Target, a rhodanese domain-containing protein from Bacteroidota: MKFISPKELKALIDSKTDFILIDTREPEKYEACHISGAVSMPQLQLPSMLNKIDPKKKIIIYCIYGIKSEQVYIYLKDKLKIKDLSILEGGIYQYAMEIDQGMAV

Starting binder, a 119-residue nanobody (VHH): DVQLVESGGGLVQAGGSLRLSCAASGFTFSSYAMYWGRQAPGKGREWVSGINRSGKYKAYAKSVKGRFTISRDNAKNTLYLQMNNLKPEDTALYYCARPGSDPTNLAYWGQGTQVTVSS

A model of the two together, with the target as the first chain:
């Protein structure tokens, strides 16, 4: 199981690296705030959204605290042969704490 | 076979404390996030708390935040829930759960341990 830190994610965003950032939280939380460039794929809807995920891309998933993301990681690895899948360590909460304290998480 | 066995429930007066344990077997405990849930009489199951596989990250339902603490001991394959300042509304069957591969539900949970909080 592969993790990426908030600082590492910030660096990827700033360098405009080609990757997919997936917010697995409820849609209401995504609409209230989300990490720049994240796409909304709520965990409960994820089985119906698999065809929207390109397994050849670098993919980073996050939830609120990084707990539910561990189940999502196992699921996506099982269903899609993703070459480069990572979990944002500590979720959007830790990202807000370390990188962007103006976020309303 | 995955087995989750809860213990530590009982009758306690409001304001009291209990510590629940969940003994896990039949899988690599340290490889999974773990959860506590509860079911009050006549109600559906309610998520209470979660902890990631390392124990570094913890989350709580709003109704228990500040009163309950989840923890795990990966060397003993055991999940814990420390419950402080218990209220009659906390009366429920408490169960631990391990997520399955399907992200839309919990695949494995124990039989539960009864917590009864009297006023």
């Amino acid at each position: 199981m592969k993790f990426i830190s908030p600082k590492e994610l910030k660096a990827l965003i700033d360098s405009k690296t080609d990757f997919i950032l997936i917010d697995t939280r409820e849609p209401e939380k995504y609409e209230a705030c989300h990490i720049s460039g994240a796409v909304s794929m709520p965990q409960l809807q994820l089985p119906s959204m698999l065809n929207k995920i390109d397994p050849k891309k670098k993919i980073i998933i996050y939830c609120i605290y990084g707990i539910k993301s561990e189940q999502v990681y196992i699921y996506l690895k099982d269903k899609l042969k993703i070459k480069d899948l990572s979990i944002l360590e500590g979720g959007i909460y830790q990202y807000a704490m370390e990188i962007d304290q103006g976020m309303a998480v | 076979d995955v087995q989750l066995v809860e213990s530590g429930g009982g009758l306690v007066q409001a304001g009291g404390s209990l510590r629940l344990s969940c003994a896990a077997s039949g899988f690599t405990f340290s490889s999974y996030a773990m959860y506590w849930g509860r079911q009050a009489p006549g109600k559906g199951r309610e998520w209470v708390s979660g902890i990631n596989r390392s124990g570094k990250y913890k989350a709580y339902a709003k109704s228990v935040k500040g009163r309950f603490t989840i923890s795990r001991d990966n060397a003993k394959n055991t999940l814990y829930l420390q419950m402080n300042n218990l209220k009659p509304e906390d009366t429920a069957l408490y169960y631990c759960a391990r997520p399955g591969s399907d992200p839309t539900n919990l695949a494995y949970w124990g039989q539960g341990t009864q917590v009864t909080v009297s006023s």

The site centres on the target helix carrying Ile67, Glu70, Gln71 and Tyr75. The nanobody's CDR3 lies against Gln71 and Tyr75 and reaches a neighbouring helical patch at Gln43, Leu44 and Pro47. CDR1 touches Ile67, while CDR2 covers Ile67, Glu70 and a flank formed by Met1, Tyr65, Glu89 and Gly90. Residues are numbered sequentially along each chain, not by an antibody scheme.

All structures and outcomes here are computed rather than measured, and real binding may differ. Each variant is made from and compared with the template, the best design so far, which is initially the starting binder.

## Variant 1: position 100

The change is serine in place of Gly100, a CDR3 residue with a backbone hydrogen bond to the target's Gln71. The predicted verdict is reduced binding. Serine keeps that bond, but the binder's Tyr35 loses its packing against the target's Ile67. The added side chain may shift the fit without supplying a new contact.

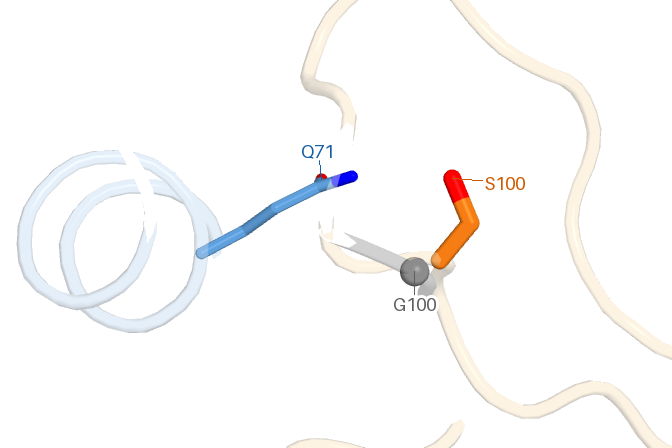
Serine (orange) in place of Gly100 (gray), with the target's Gln71 in blue. Only one of the repeated predictions is pictured each time, with dashes for its possible hydrogen bonds; the text counts only contacts that most of the models share.

## Variant 2: positions 53, 100 and 104

This variant has histidine in place of Arg53, threonine in place of Gly100 and valine in place of Thr104. On the target, Arg53 contacts Met1 and Glu70, Gly100 bonds to Gln71, and Thr104 rests against Leu44 and Pro47. The result is predicted to be about on par with the template, which stays.

His53 meets the target's Phe3 and adds a hydrogen bond to Glu70, Thr100 keeps the Gln71 bond, and Val104 only grazes Leu44. The binder's Ala33 and Tyr35 gain hydrogen bonds, while Asn52 loses its own and Tyr35 no longer packs against the target's Ile67. Gains and losses may cancel.

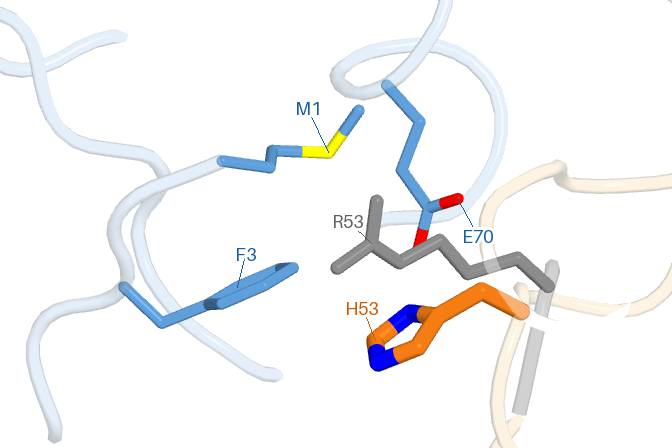
Histidine in place of Arg53, near the target's Met1, Phe3 and Glu70.

## Variant 3: position 103

Asparagine goes in place of Pro103, which sits against the target's Gln43, Pro47 and Tyr75 and makes a backbone hydrogen bond to Gln43. With asparagine installed, the binder is expected to prove far inferior. It cannot be placed reliably on the target, plausibly because a polar amide suits the proline and tyrosine rings poorly.

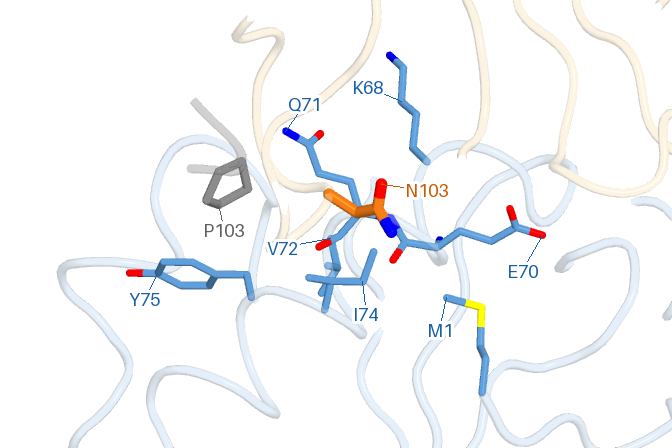
Asparagine in place of Pro103, overlaid on the template's pose near the target's Gln71, Val72 and Tyr75.

## Variant 4: positions 52, 100 and 106

The changes are serine in place of each of Asn52, Gly100 and Leu106. Asn52 touches the target's Ile67 and hydrogen-bonds to Glu70, Gly100 bonds to Gln71, and Leu106 has no lasting contact. In our computational screen, the combination is predicted to weaken binding.

Ser52 only brushes Ile67 and Glu70, perhaps because it is shorter, and contacts at 100 and 106 are unchanged. The binder's Tyr35 again loses its packing. Ser100 is unfavorable alone, so the other changes need not be responsible.

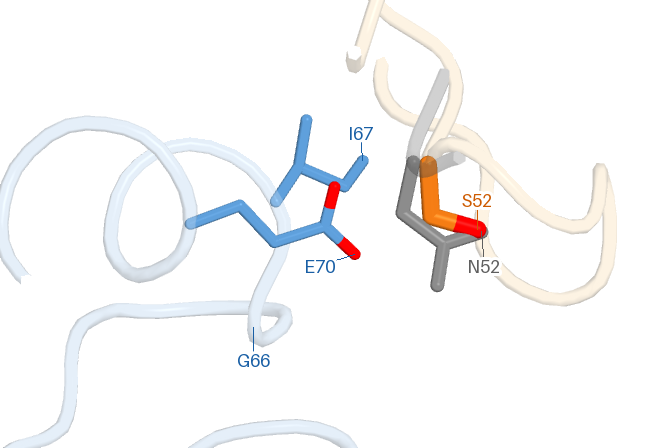
Serine in place of Asn52, beside the target's Gly66, Ile67 and Glu70.

## Variant 5: position 53

Here CDR2 has tyrosine in place of Arg53, which lies against the target's Met1 and Glu70. The binder bearing tyrosine is predicted to engage the target less tightly than the template does. The ring trades Met1 for Phe3 and keeps the packing and backbone bond with Glu70. Removing a positive charge near the target's glutamates is a likely cost.

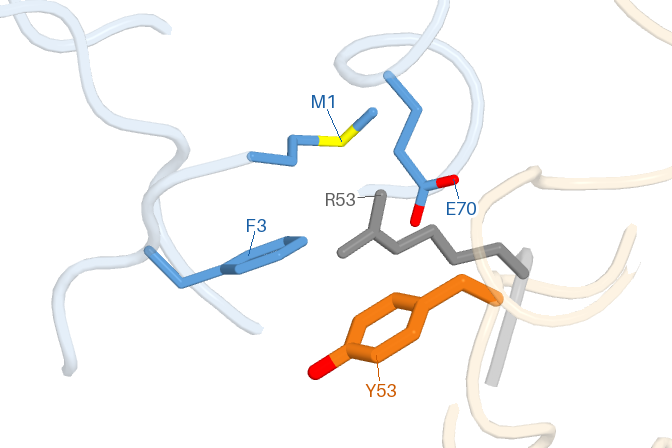
Tyrosine in place of Arg53, with the target's Met1, Phe3 and Glu70.

## Variant 6: positions 53, 57 and 102

This variant puts tyrosine in place of Arg53, alanine in place of Tyr57 and asparagine in place of Asp102. On the target, Arg53 touches Met1 and Glu70, Tyr57 covers Glu89 and Gly90, and Asp102 has a backbone bond to Gln71. The computed verdict is greatly reduced binding, with no dependable arrangement of the complex. Losing the broad Tyr57 ring may compound the cost already seen for Tyr53.

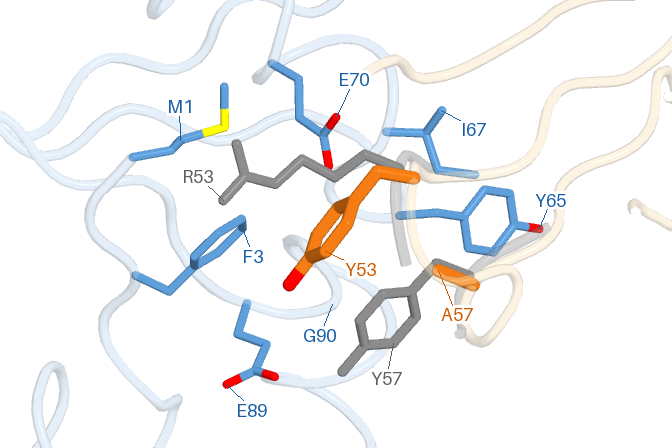
Alanine in place of Tyr57 and tyrosine in place of Arg53, near the target's Met1, Glu70, Glu89 and Gly90.

## Variant 7: positions 53, 99 and 101

The changes are leucine in place of Arg53, glutamate in place of Pro99 and phenylalanine in place of Ser101. Arg53 meets the target's Met1 and Glu70, Pro99 leans on Gln71, and Ser101 skims Tyr75. The prediction is a much poorer binder than the template, with its position unresolved. Glutamate might loosen CDR3 and repel the target's Glu70, though its effect is not isolated.

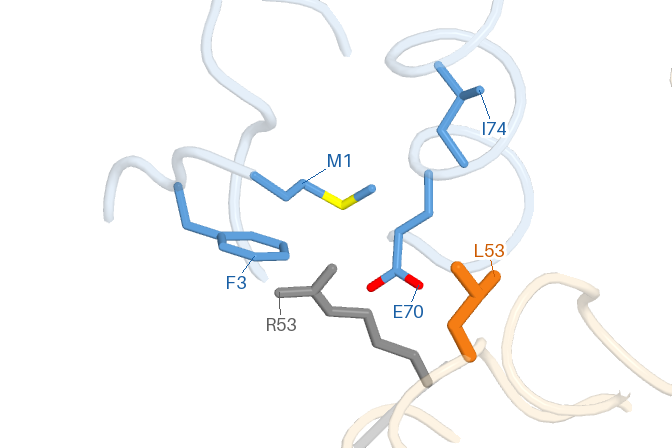
Leucine in place of Arg53, near the target's Met1, Phe3, Glu70 and Ile74.

## Variant 8: positions 50, 57 and 104

Proline goes in place of Gly50, phenylalanine in place of Tyr57 and tyrosine in place of Thr104. On the target, Gly50 grazes Ile67, Tyr57 covers Glu89 and Gly90, and Thr104 touches Leu44 and Pro47. With these installed, the binder is expected to be far inferior. No trustworthy complex emerges to show why, but proline could distort the strand entering CDR2, or tyrosine could crowd position 104.

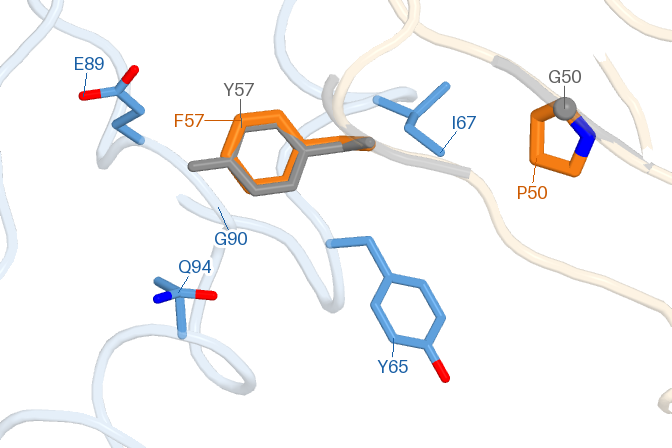
Phenylalanine in place of Tyr57 and proline in place of Gly50, overlaid on the template's pose near the target's Tyr65, Ile67, Glu89 and Gly90.

## Variant 9: position 104

The change is alanine in place of Thr104, which contacts the target's Leu44 and Pro47. Our screen predicts weaker binding. Alanine scarcely reaches either residue, and the binder's Pro103 also loses its packing with Pro47. The thinner nonpolar contact seems to outweigh a new salt bridge from the binder's Arg53 to the target's Glu70.

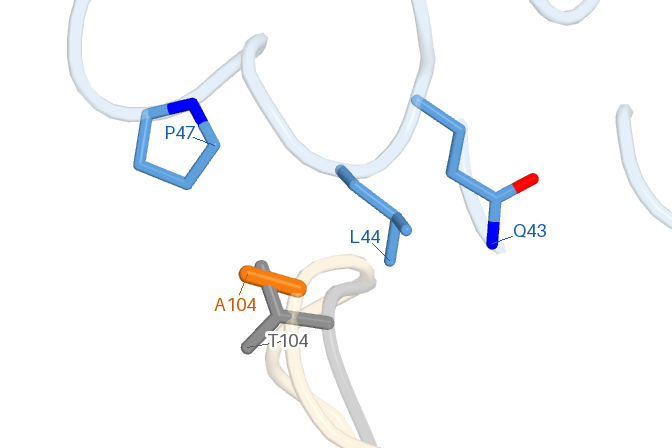
Alanine in place of Thr104, beside the target's Gln43, Leu44 and Pro47.

## Variant 10: positions 100, 104 and 106

CDR3 takes serine in place of Gly100, tyrosine in place of Thr104 and proline in place of Leu106. Gly100 bonds to the target's Gln71, Thr104 meets Leu44 and Pro47, and Leu106 has no consistent partner. This binder is predicted to engage far less tightly than the template, and its placement is uncertain. A bulky ring and a constrained backbone may add to the penalty of Ser100.

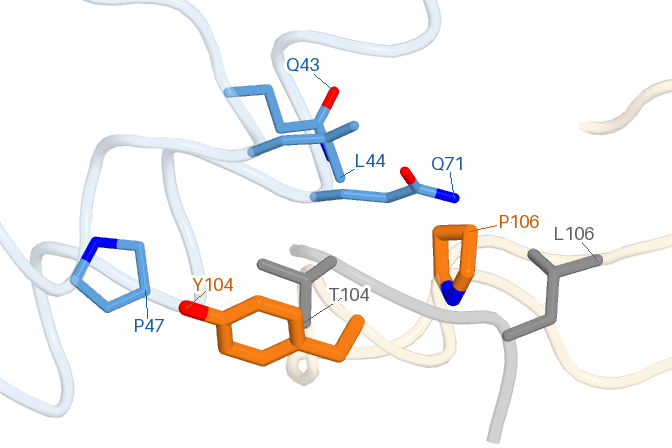
Tyrosine in place of Thr104 and proline in place of Leu106, with the target's Gln43, Leu44, Pro47 and Gln71.

## Variant 11: positions 52, 59 and 100

This variant has lysine in place of Asn52, leucine in place of Ala59 and tyrosine in place of Gly100. On the target, Asn52 contacts Ile67 and Glu70, Ala59 touches Tyr65, and Gly100 bonds to Gln71. The predicted verdict is sharply reduced binding, without a reliable pose. Every change enlarges a residue at the interface, so crowding is a reasonable guess.

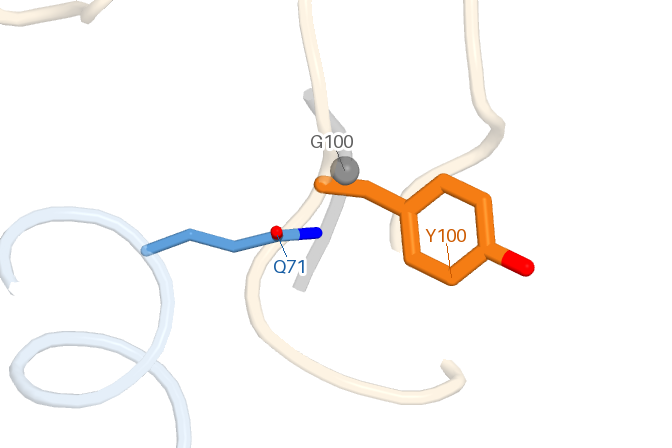
Tyrosine in place of Gly100, overlaid on the template's pose beside the target's Gln71.

## Variant 12: position 104

The change is valine in place of Thr104, which contacts the target's Leu44 and Pro47. The prediction is a better binder, and this variant becomes the template.

Valine keeps threonine's branched shape but has a methyl for its hydroxyl, which probably suits Leu44, its remaining packing partner. Distant contacts shift too. The binder's Ala33 takes over from Asn52 at the target's Ile67 and Glu70, making a backbone bond to the latter, and Tyr32 replaces Arg53 against the target's Met1. Some of the gain may come from this resettling.

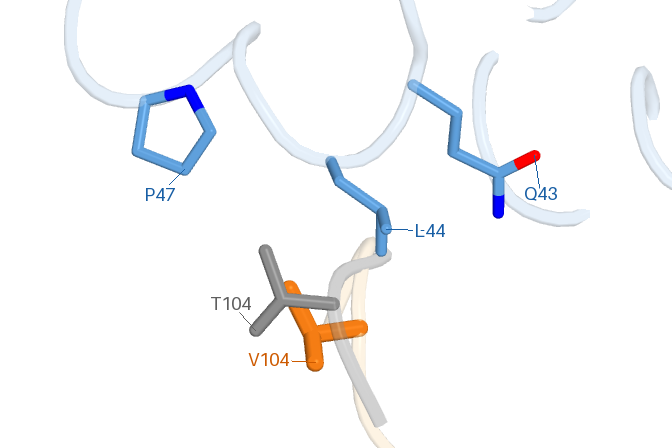
Valine in place of Thr104, beside the target's Gln43, Leu44 and Pro47.

## Variant 13: positions 56, 103 and 106

The changes are arginine in place of Lys56, leucine in place of Pro103 and alanine in place of Leu106. In the new template, Lys56 grazes the target's Gln94, Pro103 bonds to Gln43 and rests on Pro47 and Tyr75, and Leu106 brushes Gln71. With these installed, the binder is expected to prove superior, and all three join Val104 in the template.

Leu103 keeps the backbone bond and fits among the target's Gln43, Pro47, Val72 and Tyr75, although Val104 loses its packing with Leu44. Arg56 and Ala106 make only glancing contacts. Better filling of this largely nonpolar patch is a plausible reason, but no change is tested alone.

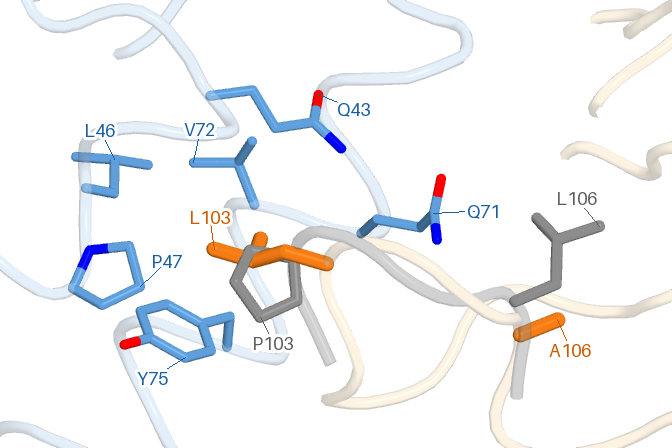
Leucine in place of Pro103 and alanine in place of Leu106, with the target's Gln43, Pro47, Gln71, Val72 and Tyr75.

## Variant 14: position 53

Histidine goes in place of Arg53, which now lies against the target's Phe3 and forms a salt bridge with Glu89. In our screen, this is predicted to weaken binding.

Histidine keeps Phe3 and hydrogen-bonds to Glu70, but the salt bridge is gone. CDR1 also gives up contacts with the target's Met1 and Ile67, while packing appears elsewhere at Ile74, Gln71 and Glu89. The new contacts apparently cannot replace arginine's reach and charge.

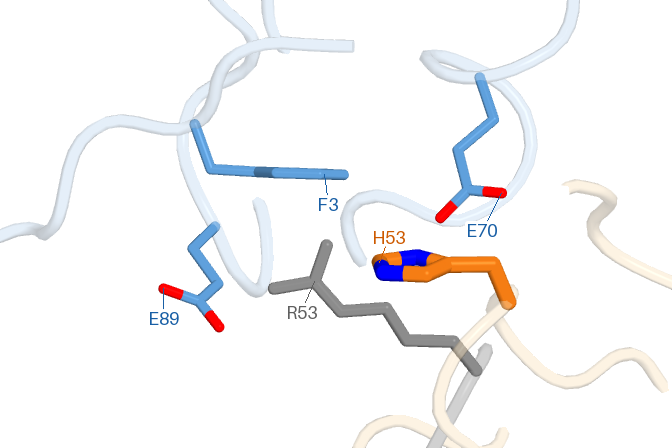
Histidine in place of Arg53, with the target's Phe3, Glu70 and Glu89.

## Variant 15: positions 56, 102 and 103

This variant puts lysine in place of Arg56, serine in place of Asp102 and proline in place of Leu103. On the target, Arg56 skims Gln94 and Met97, Asp102 has a backbone bond to Gln71, and Leu103 contacts Gln43, Pro47, Val72 and Tyr75. This binder is predicted to engage much less tightly than the template and has no settled placement. Undoing two of variant 13's changes probably contributes, and Ser102 may also alter the loop.

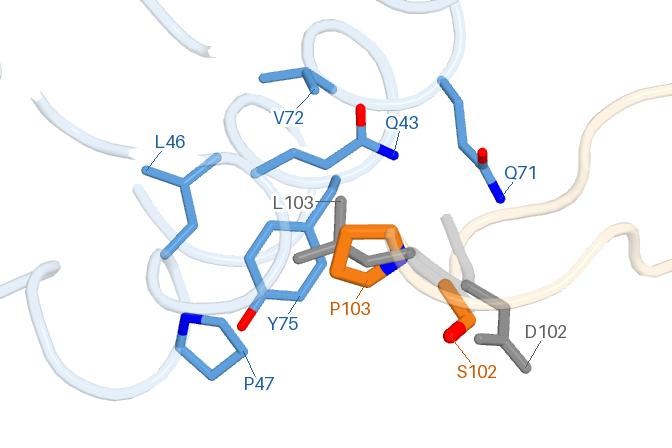
Proline in place of Leu103 and serine in place of Asp102, near the target's Gln43, Pro47, Gln71, Val72 and Tyr75.

## Variant 16: positions 33, 57 and 106

The changes are lysine in place of Ala33, arginine in place of Tyr57 and glycine in place of Ala106. Ala33 sits against the target's Ile67 and Glu70, Tyr57 spans Tyr65, Gly90, Tyr93 and Gln94, and Ala106 brushes Gln71. The computed verdict is greatly reduced binding, with no credible pose. Lysine may not fit alanine's space, and arginine may be a poor substitute for an aromatic ring.

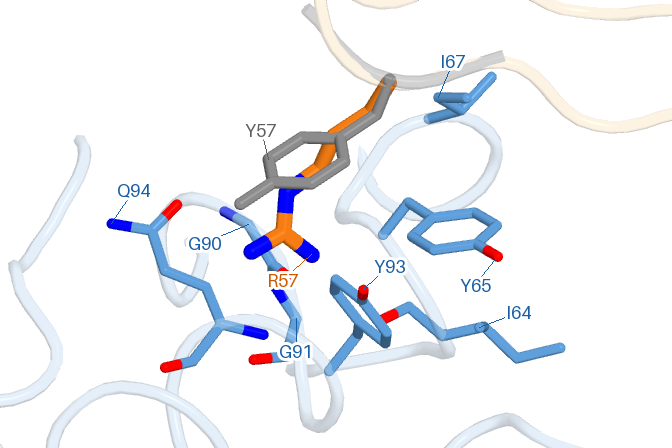
Arginine in place of Tyr57, overlaid on the template's pose near the target's Tyr65, Gly90, Tyr93 and Gln94.

## Variant 17: positions 52, 56 and 103

Serine goes in place of Asn52, lysine in place of Arg56 and proline in place of Leu103. Asn52 lightly touches the target's Ile67, Arg56 skims Gln94 and Met97, and Leu103 fills the patch around Val72. The prediction is a far poorer binder than the template.

Pro103 still packs against the target's Gln43 and Tyr75 but lacks leucine's contacts with Pro47 and Val72 and its backbone bond. CDR1 also loses contacts with Met1 and Ile67. A salt bridge from Lys56 to the target's Glu89 and the return of Arg53 to Met1 and Glu70 do not appear to compensate. This supports a role for Leu103 without isolating it.

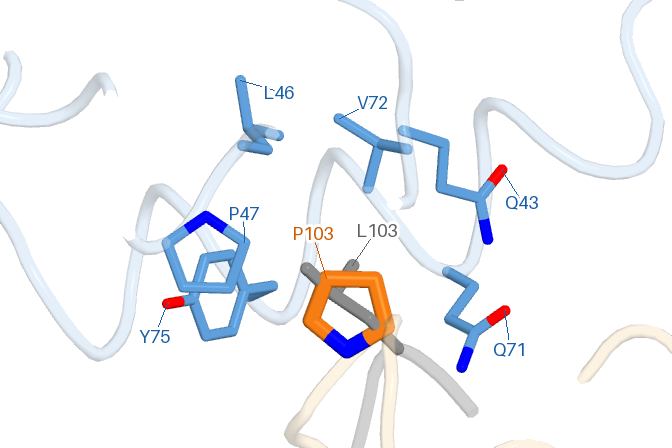
Proline in place of Leu103, with the target's Gln43, Pro47, Val72 and Tyr75.

## Variant 18: position 53

The change is asparagine in place of Arg53, the partner of the target's Phe3 and Glu89. With asparagine installed, the binder is expected to prove far inferior. Its contacts cannot be assigned with confidence, but a short, neutral amide cannot form the salt bridge and probably offers Phe3 less surface.

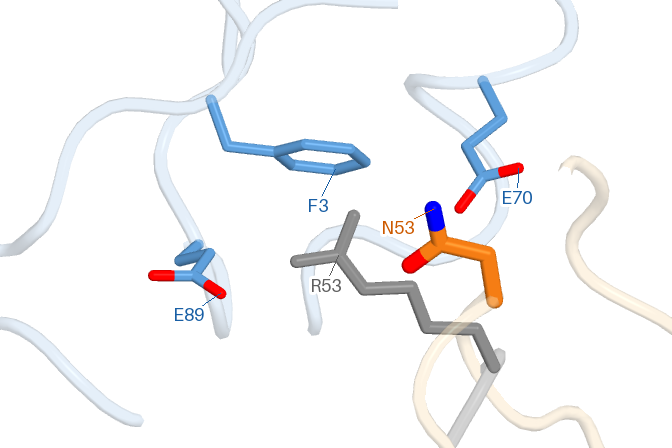
Asparagine in place of Arg53, near the target's Phe3, Glu70 and Glu89.

## What the predictions favor

The best design overall is variant 13: DVQLVESGGGLVQAGGSLRLSCAASGFTFSSYAMYWGRQAPGKGREWVSGINRSGRYKAYAKSVKGRFTISRDNAKNTLYLQMNNLKPEDTALYYCARPGSDLVNAAYWGQGTQVTVSS

It differs from the start by Arg56, Leu103, Val104 and Ala106, is predicted to bind far better, and has a confidently modelled interface.

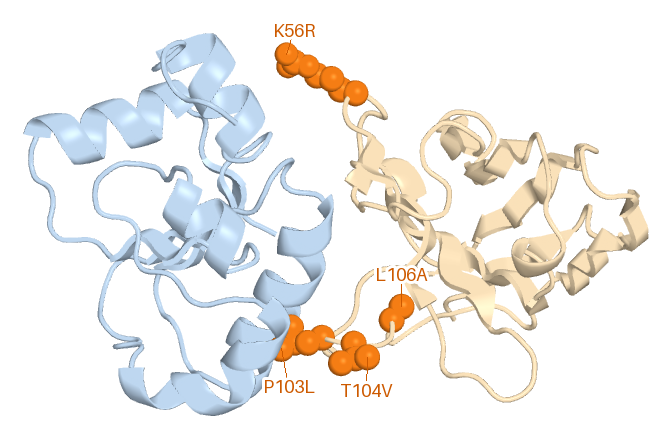
The whole final complex, with the target pale blue, the binder pale orange and the side chains that differ from the start as orange spheres.

In CDR3, the predictions favor medium-sized nonpolar side chains. Valine at 104 is supported by a single change, while leucine at 103, against the target's Gln43, Pro47, Val72 and Tyr75, is supported only in combination. The binder's Pro99, Ser101 and Asp102 line the central helix, with a backbone bond from Asp102 to the target's Gln71.

In CDR2, they favor a long, positive arginine at 53 for the target's Phe3 and Glu89. The best design also keeps aromatic Tyr57 across the target's Tyr65, Gly90, Tyr93 and Gln94, with small Ala59 beside Tyr65. In CDR1, Tyr32 meets the target's Met1 while Ala33 and Tyr35 cover Ile67, and framework Trp47 rests against the target's Lys68. Except for Arg53, these residues are supported by contacts or grouped changes only.

The predictions argue against asparagine at 103, alanine at 104, serine for glycine at 100, and tyrosine, histidine or asparagine at 53. More tentatively, they disfavor removing the ring at 57, introducing proline at 50 or 106, and putting large side chains where small ones sit close to the target.